# Editing a minibinder against a pentatricopeptide repeat protein

A tyrosine on one of the target's helices, with leucines nearby and a lysine a turn further along, was the most distinctive residue of this site. The target was a pentatricopeptide repeat-containing protein from malvids, possibly a single domain of it, and the starting design was a helical minibinder of 91 residues. None of these binders was made or assayed, so every structure and outcome is computed.

Target sequence: MVSRGCKPDSECYFTLIYYLCKGGDFETALSVCKESMEKNWVPSFGIMKSLVNGLAKASKVEEAKELIKQVKEKFSRNVELWNEVEAALPQ

Starting design: SSSNSFLKLMKRVSKRLASRFESGRVPNIRSFIEQLKALLRFLRRAADDEDDDDDDDDEEVRREYRKLIRKVEKLLKKVEAALKRKENDDN

Predicted complex (target, then binder):
């Protein structure tokens, strides 16, 4: 008998990233996000922007820039929006 | 399986959250409660999915999920007690 589709899926990963960002745990959120992207699951732009901005606030600007680079290169989505986010990051 | 990978991720997330609470690095207790409740929801879904599977290897994975659920439930009770004390002071 086939189990119901209750196994962890992209929605589980994205929800965790969202709540971790909301709670200010951007290091853990980044770790979850990287595992999601290794599975070819990219969170929504809004969730990703929260993570990027949170990393910058946590003095991890280089990690935020690297994450943007990875998303643009691997998924080629929202490139113009990502360029704007990157330009707004502190230097 | 992807369930084993998710279990390892959830163990890491749970350990990080516990460490942050014990060190006092939780600026918003209500948001932290939301994180723990989301984590429990996903852990319970994962444990229920493993319970539907008859494979012997999956029984150990189910046991690990249940152990982690109990750890997170204990943490949630601690955080809820801390919130209740804070609400007393705010009134």
């Amino acid at each position: 008998m086939v189990s119901r589709g209750c196994k962890p899926d992209s929605e589980c990963y994205f929800t965790l990233i969202y709540y971790l960002c909301k709670g200010g745990d951007f290091e853990t959120a980044l770790s979850v996000c990287k595992e999601s992207m290794e599975k070819n699951w990219v969170p929504s732009f809004g969730i990703m922007k929260s993570l990027v901005n949170g990393l910058a606030k946590a003095s991890k600007v280089e990690e935020a820039k690297e994450l943007i680079k990875q998303v643009k290169e691997k998924f080629s989505r929202n490139v113009e929006l990502w360029n704007e986010v990157e330009a707004a990051l502190p230097q | 399986s992807s369930s084993n990978s998710f279990l390892k991720l959830m163990k890491r997330v749970s350990k990080r959250l516990a460490s942050r609470f014990e060190s006092g690095r939780v600026p918003n207790i209500r948001s932290f409660i939301e994180q723990l409740k989301a984590l429990l929801r996903f852990l319970r879904r994962a444990a229920d999915d493993e319970d539907d599977d008859d494979d012997d290897d999956d029984e150990e994975v189910r046991r690990e999920y249940r152990k982690l659920i109990r750890k997170v439930e204990k943490l949630l009770k601690k955080v809820e007690a801390a919130l209740k004390r804070k609400e007393n002071d705010d009134n």

The tyrosine was target Tyr19. The starting design could not be placed reliably against the target. A script chose the binder edits, and each step was built on, and compared with, the best design so far.

## Step 1: Leu9→Ile

Leu9→Ile, in the binder's first helix, left predicted affinity about the same. The edit only moved the branch point of a hydrophobic side chain, and neither version had a dependable pose. Leucine stayed.

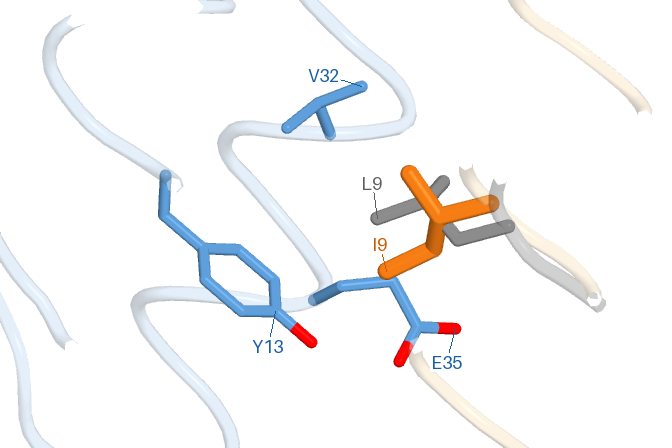
Leu9→Ile near target Tyr13, Val32 and Glu35, with the old side chain gray, the new one orange and target residues blue. Here and below, any dashes link polar atoms that lie close in one sampled model; some don't hold up in repeat predictions, and the text doesn't count them.

## Step 2: Met10→Ile

With Met10→Ile, computed binding held roughly steady. A shorter, stiffer hydrophobic group on the first helix left the binder's placement unresolved, and the edit was dropped.

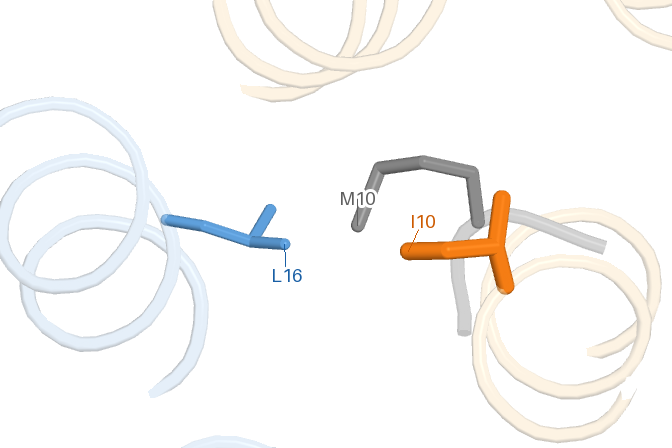
Met10→Ile beside target Leu16.

## Step 3: Ser31→Ala, Glu34→Gln, Ala47→Leu

Ser31→Ala, Glu34→Gln and Ala47→Leu together made little difference to the modelled interaction. The binder's second helix lost a hydroxyl and a negative charge and gained hydrophobic bulk, but no trustworthy contacts emerged. The starting design remained the base.

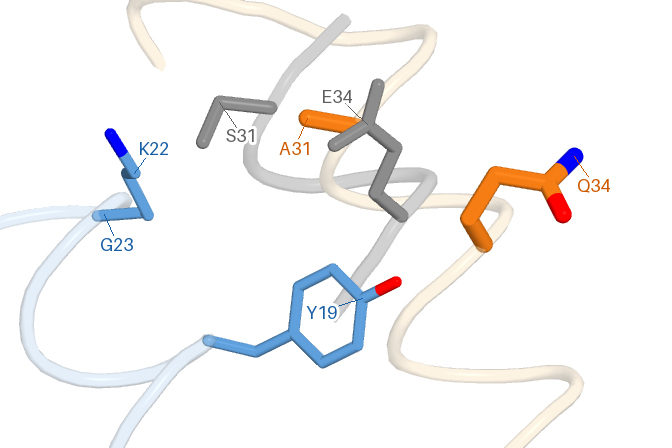
Glu34→Gln and Ser31→Ala with target Tyr19, Lys22 and Gly23.

## Step 4: Ser5→Ala

Predicted affinity was essentially unchanged by Ser5→Ala, which was not kept. Alanine generally suits a helix better than serine, yet this swap early in the first helix produced no settled binding position.

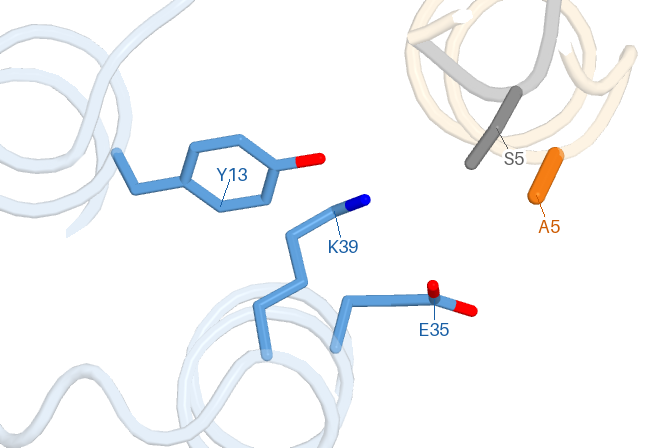
Ser5→Ala near target Tyr13, Glu35 and Lys39.

## Step 5: Arg25→Asp, Asn28→Ala, Arg45→Gly

After Arg25→Asp and Asn28→Ala in a binder loop, plus Arg45→Gly in the second helix, computed binding went down. The edits removed positive charge and put a flexible glycine into a helix, but there were no reliable contacts to explain the decline. All were discarded.

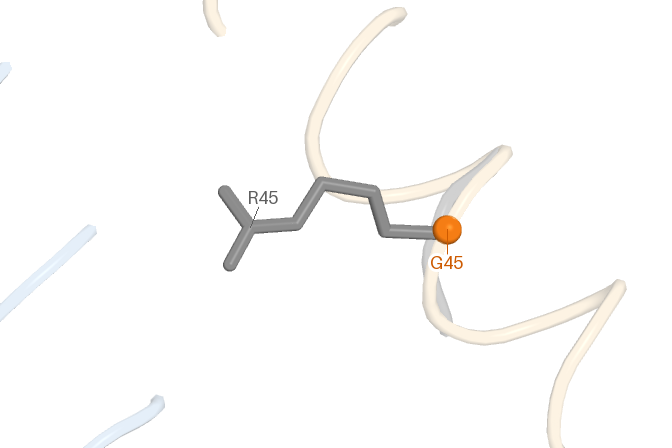
Arg45→Gly, with the old binder laid onto the new pose and no target residue close enough to draw.

## Step 6: Asp49→Ser

Asp49→Ser left the modelled interaction much as it was. Removing this negative charge from the second helix did not resolve where the binder sat, so aspartate was retained.

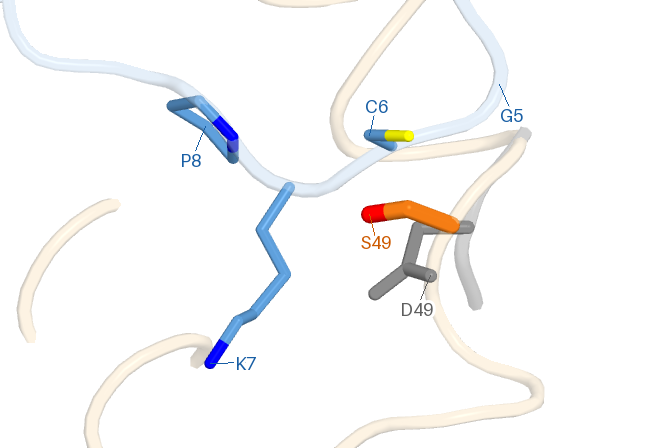
Asp49→Ser near target Cys6, Lys7 and Pro8, with the old binder laid onto the new pose.

## Step 7: Ser3→Asp, Gln35→Ala, Ala46→Gly

With Ser3→Asp, Gln35→Ala and Ala46→Gly, predicted affinity was higher. The binder now had a defined pose, in which Ala35 on its second helix rested against target Tyr19. Binder Asp3, in a loop, and Gly46, in the second helix, made no consistent contact.

Trading a long polar glutamine for a methyl group plausibly let the helix approach the aromatic ring, although no variant isolated that edit. All three were carried forward.

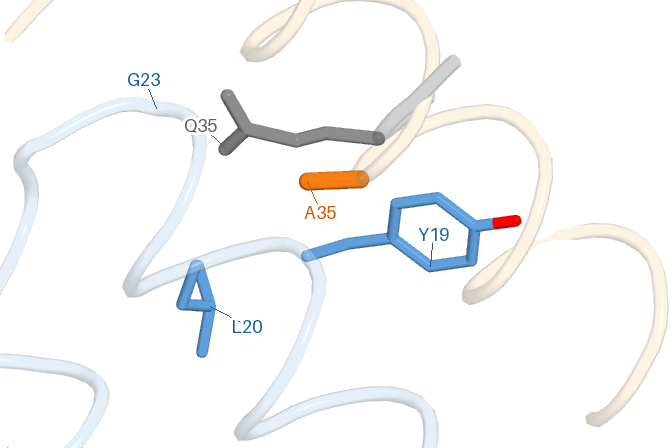
Gln35→Ala with target Tyr19, Leu20 and Gly23.

## Step 8: Leu9→Phe, Val13→Arg, Arg20→Met

Leu9→Phe, Val13→Arg and Arg20→Met made the modelled interaction far weaker and were rejected. On the binder's first helix, Leu9 had lain against target Tyr13, Val32 and Glu35, Val13 had met target Thr28, and Arg20 had formed a salt bridge with target Asp25.

The variant had no reliable pose. The larger side chains may have crowded the interface, and neutral methionine could not replace the charge pair, but these effects could not be separated.

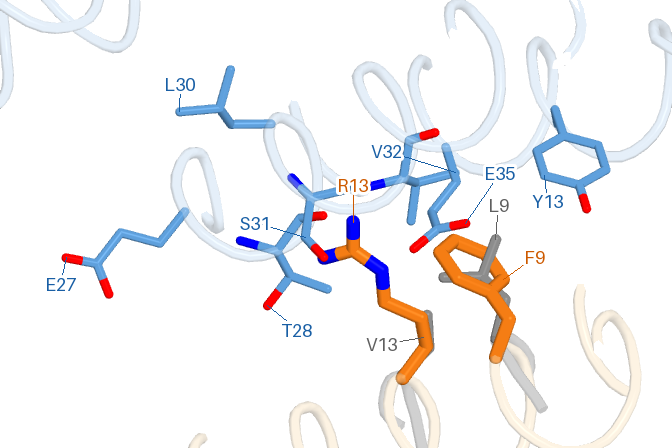
Leu9→Phe and Val13→Arg near target Tyr13, Thr28, Val32 and Glu35, with the variant laid onto the earlier design's pose.

## Step 9: Met10→Glu, Val13→Met

Met10→Glu with Val13→Met sent computed binding sharply down. Binder Met10 had touched target Leu16, and binder Val13 target Thr28; afterward the placement became uncertain. A carboxylate is a poor partner for leucine, and methionine may have been too long for valine's space. Either could have contributed, and neither was kept.

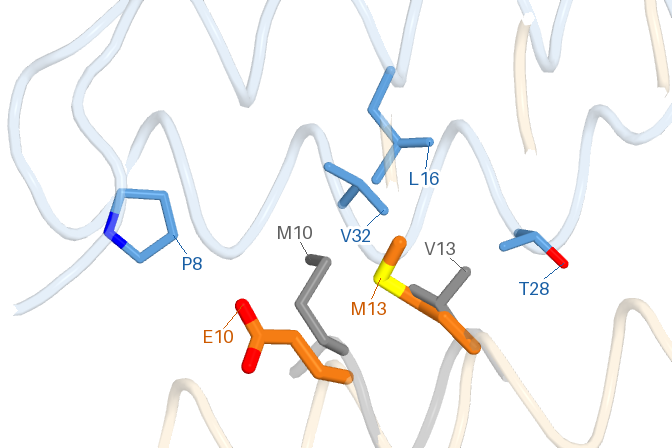
Val13→Met and Met10→Glu with target Pro8, Leu16, Thr28 and Val32.

## Step 10: Ser31→Ala

Ser31→Ala, now on its own, made the modelled interaction stronger and was carried forward. Alanine sat against target Lys22 as serine had, while binder Asn28, in the nearby loop, gained a hydrogen bond to that lysine's backbone.

Losing the hydroxyl may have steadied the second helix or eased the loop's approach. The same edit had brought no gain among those of step 3, suggesting that its value depended on the surrounding design.

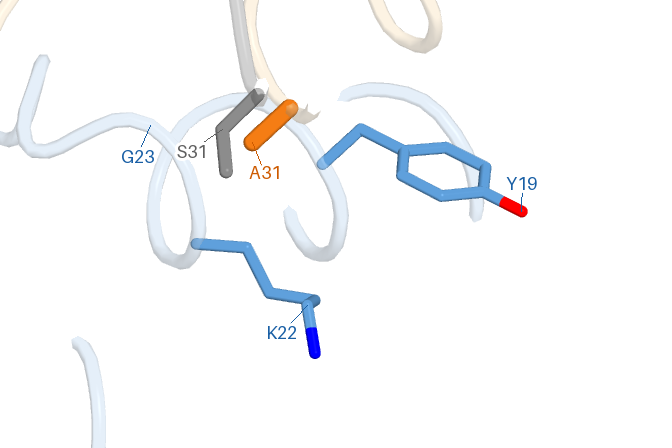
Ser31→Ala beside target Tyr19, Lys22 and Gly23.

## Step 11: Phe42→Met, Ala47→Leu

Following Phe42→Met and Ala47→Leu in the second helix, predicted affinity was much higher, and both entered the best design so far. Binder Phe42 had contacted target Cys12, Thr15 and Leu16; methionine reached Cys12, Tyr13 and Leu16. Binder Ala35 gained target Leu20, and binder Ala38 gained target Thr15 and Leu16. Meanwhile, binder Met10 left target Leu16, and binder Asp49 left target Cys6.

Flexible methionine may have let the helix seat more closely than a rigid ring allowed. Binder Leu47 made no lasting contact but could have helped indirectly, so the gain belonged to the pair.

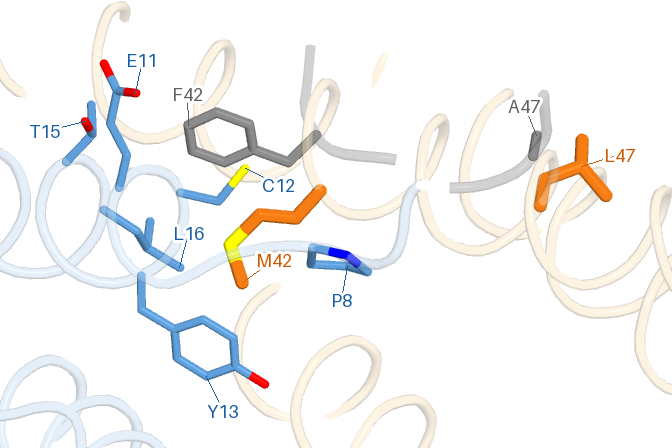
Phe42→Met and Ala47→Leu with target Cys12, Tyr13, Thr15 and Leu16.

## Step 12: Ser5→His, Phe6→Met, Glu34→Ile

With Ser5→His, Phe6→Met and Glu34→Ile, computed binding fell steeply. Binder position 5 lost its glancing contact with target Glu35. Binder Phe6 had covered target Pro8 and Tyr13, whereas methionine met Glu35. Binder Glu34 had leaned on target Tyr19, whereas isoleucine only grazed Thr15.

The pose shifted, drawing the first helix away from target Asp25 and Thr28 toward Leu16 and Tyr19. Losing an aromatic ring suited to proline and tyrosine was one possible cause. The edits were dropped.

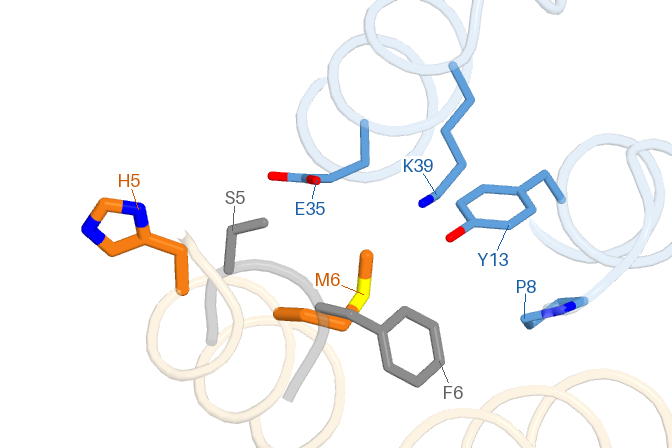
Phe6→Met and Ser5→His near target Pro8, Tyr13, Glu35 and Lys39.

## Step 13: Leu17→Tyr, Asp49→Asn

Leu17→Tyr and Asp49→Asn gave far lower predicted affinity and were set aside. Binder Leu17, on the first helix, had brushed target Leu20 and Asp25, while binder Asp49 had rested on target Lys7. No dependable pose survived. Tyrosine may have lacked room, or neutralizing the aspartate may have cost an attraction to the lysine.

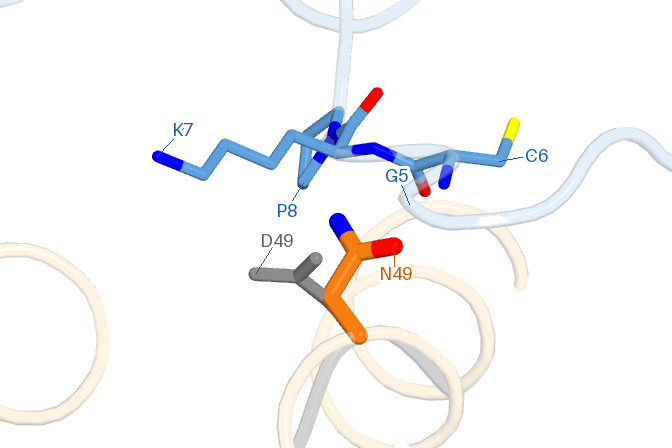
Asp49→Asn near target Cys6, Lys7 and Pro8, with the variant laid onto the earlier design's pose.

## Step 14: Arg16→Leu, Ala31→Glu, Ala38→Arg

Under Arg16→Leu, Ala31→Glu and Ala38→Arg, the modelled interaction got much weaker. Binder position 16 kept target Thr28 and added Asp25. Binder Glu31 formed a salt bridge with target Lys22, which alanine had simply touched. Binder Arg38 paired with target Glu11 and met Cys12 and Thr15, but lost alanine's contact with target Leu16.

The binder moved, pulling its Phe6, Val13 and Arg20 off target Pro8, Thr28 and Asp25, respectively. New charge pairs apparently could not compensate for a disturbed fit, and nothing was kept.

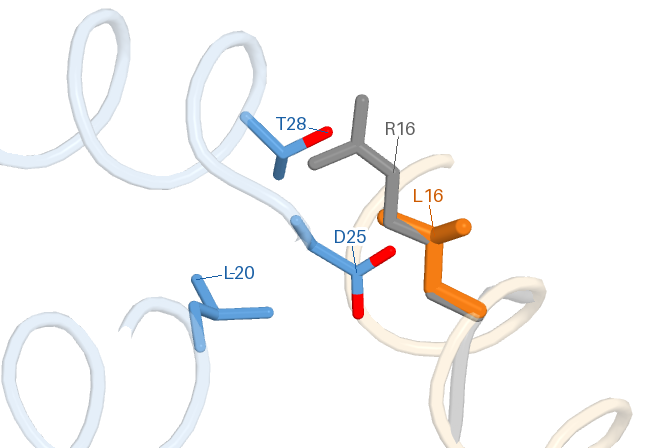
Arg16→Leu with target Leu20, Asp25 and Thr28, the old binder laid onto the new pose.

## Step 15: Leu9→Glu, Arg20→Lys, Arg41→Lys

Leu9→Glu, Arg20→Lys and Arg41→Lys lowered predicted affinity and were not adopted. Binder Leu9 had nestled against target Ser31, Val32 and Glu35; glutamate hydrogen-bonded to Ser31 and still touched Glu35, but lost Val32. Binder Lys20 preserved the salt bridge to target Asp25, while position 41 lost a faint contact with target Cys12.

Giving up hydrophobic contact and placing an acid beside another acid seemed the likeliest cost, though it was not tested alone.

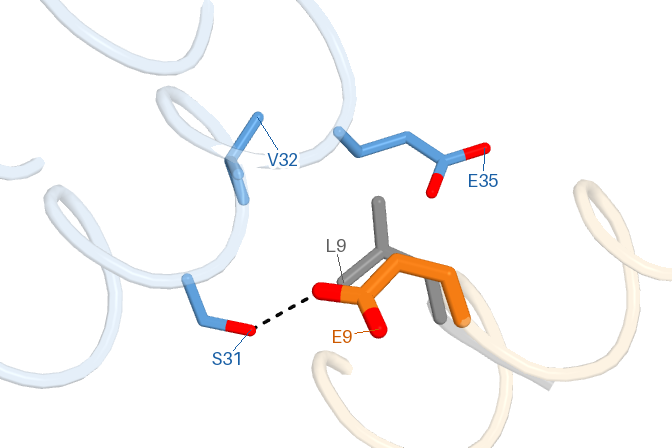
Leu9→Glu beside target Ser31, Val32 and Glu35.

## Step 16: Ala31→Ser, Arg45→His

After Ala31→Ser and Arg45→His, computed binding went down heavily, and both were rejected. Binder position 31 lost target Lys22 and only skimmed Tyr19. Binder Arg45 had stretched across target Cys6, Pro8 and Cys12 and formed a salt bridge with Asp9; the shorter, mostly neutral histidine reached only Lys7 and Pro8.

The pose shifted, and despite new first-helix contacts, binder Phe6 left target Pro8 and Tyr13. Reversing step 10 and losing the charge pair could both have mattered.

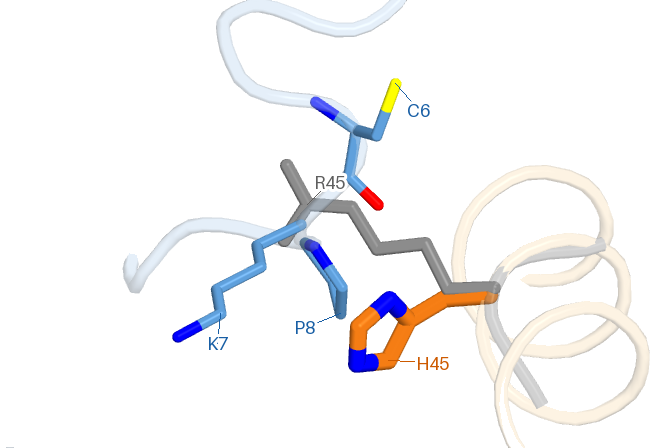
Arg45→His near target Cys6, Lys7 and Pro8, with the old binder laid onto the new pose.

## The final design

The overall best came from step 11, with a confidently modelled interface and far higher predicted affinity than the start. It carried Ser3→Asp, Ser31→Ala, Gln35→Ala, Phe42→Met, Ala46→Gly and Ala47→Leu.

Final sequence: SSDNSFLKLMKRVSKRLASRFESGRVPNIRAFIEALKALLRMLRRGLDDEDDDDDDDDEEVRREYRKLIRKVEKLLKKVEAALKRKENDDN

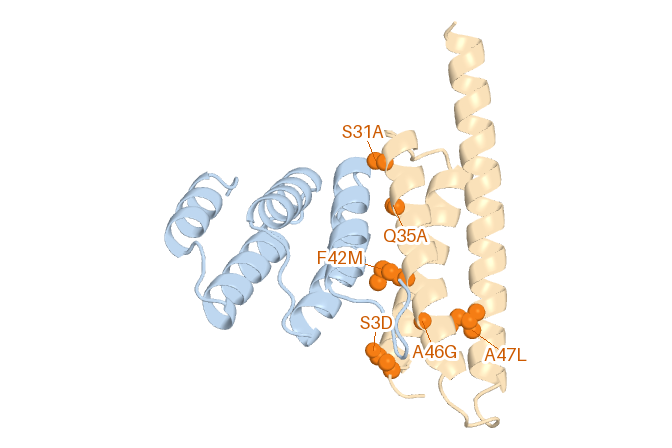
The whole final complex, with the target pale blue, the binder pale orange and side chains that differ from the start as orange spheres.

## What this target wants from a binder

The predictions favored a second helix with small side chains facing the target: alanines at binder positions 31, 35 and 38, against target Lys22, Tyr19, Leu20, Thr15 and Leu16. Around them, binder Glu34 flanked the tyrosine, Asn28 bonded to the target's backbone, and flexible, hydrophobic Met42 met target Cys12, Tyr13 and Leu16. Further along, binder Arg45 paired with target Asp9, and binder Asp49 lay against target Lys7.

On the first helix, the predictions favored an aromatic ring at position 6, compact hydrophobic groups at 9 and 13, and a positive charge at 20 for target Asp25, with binder Arg16 resting on target Thr28. They disfavored extra bulk at binder positions 9, 13 and 17, acids at 9 and 10, long charged replacements for the interface alanines, and shortening Arg45. Most of these preferences were inferred from combined edits; only Ser31→Ala raised predicted affinity in isolation.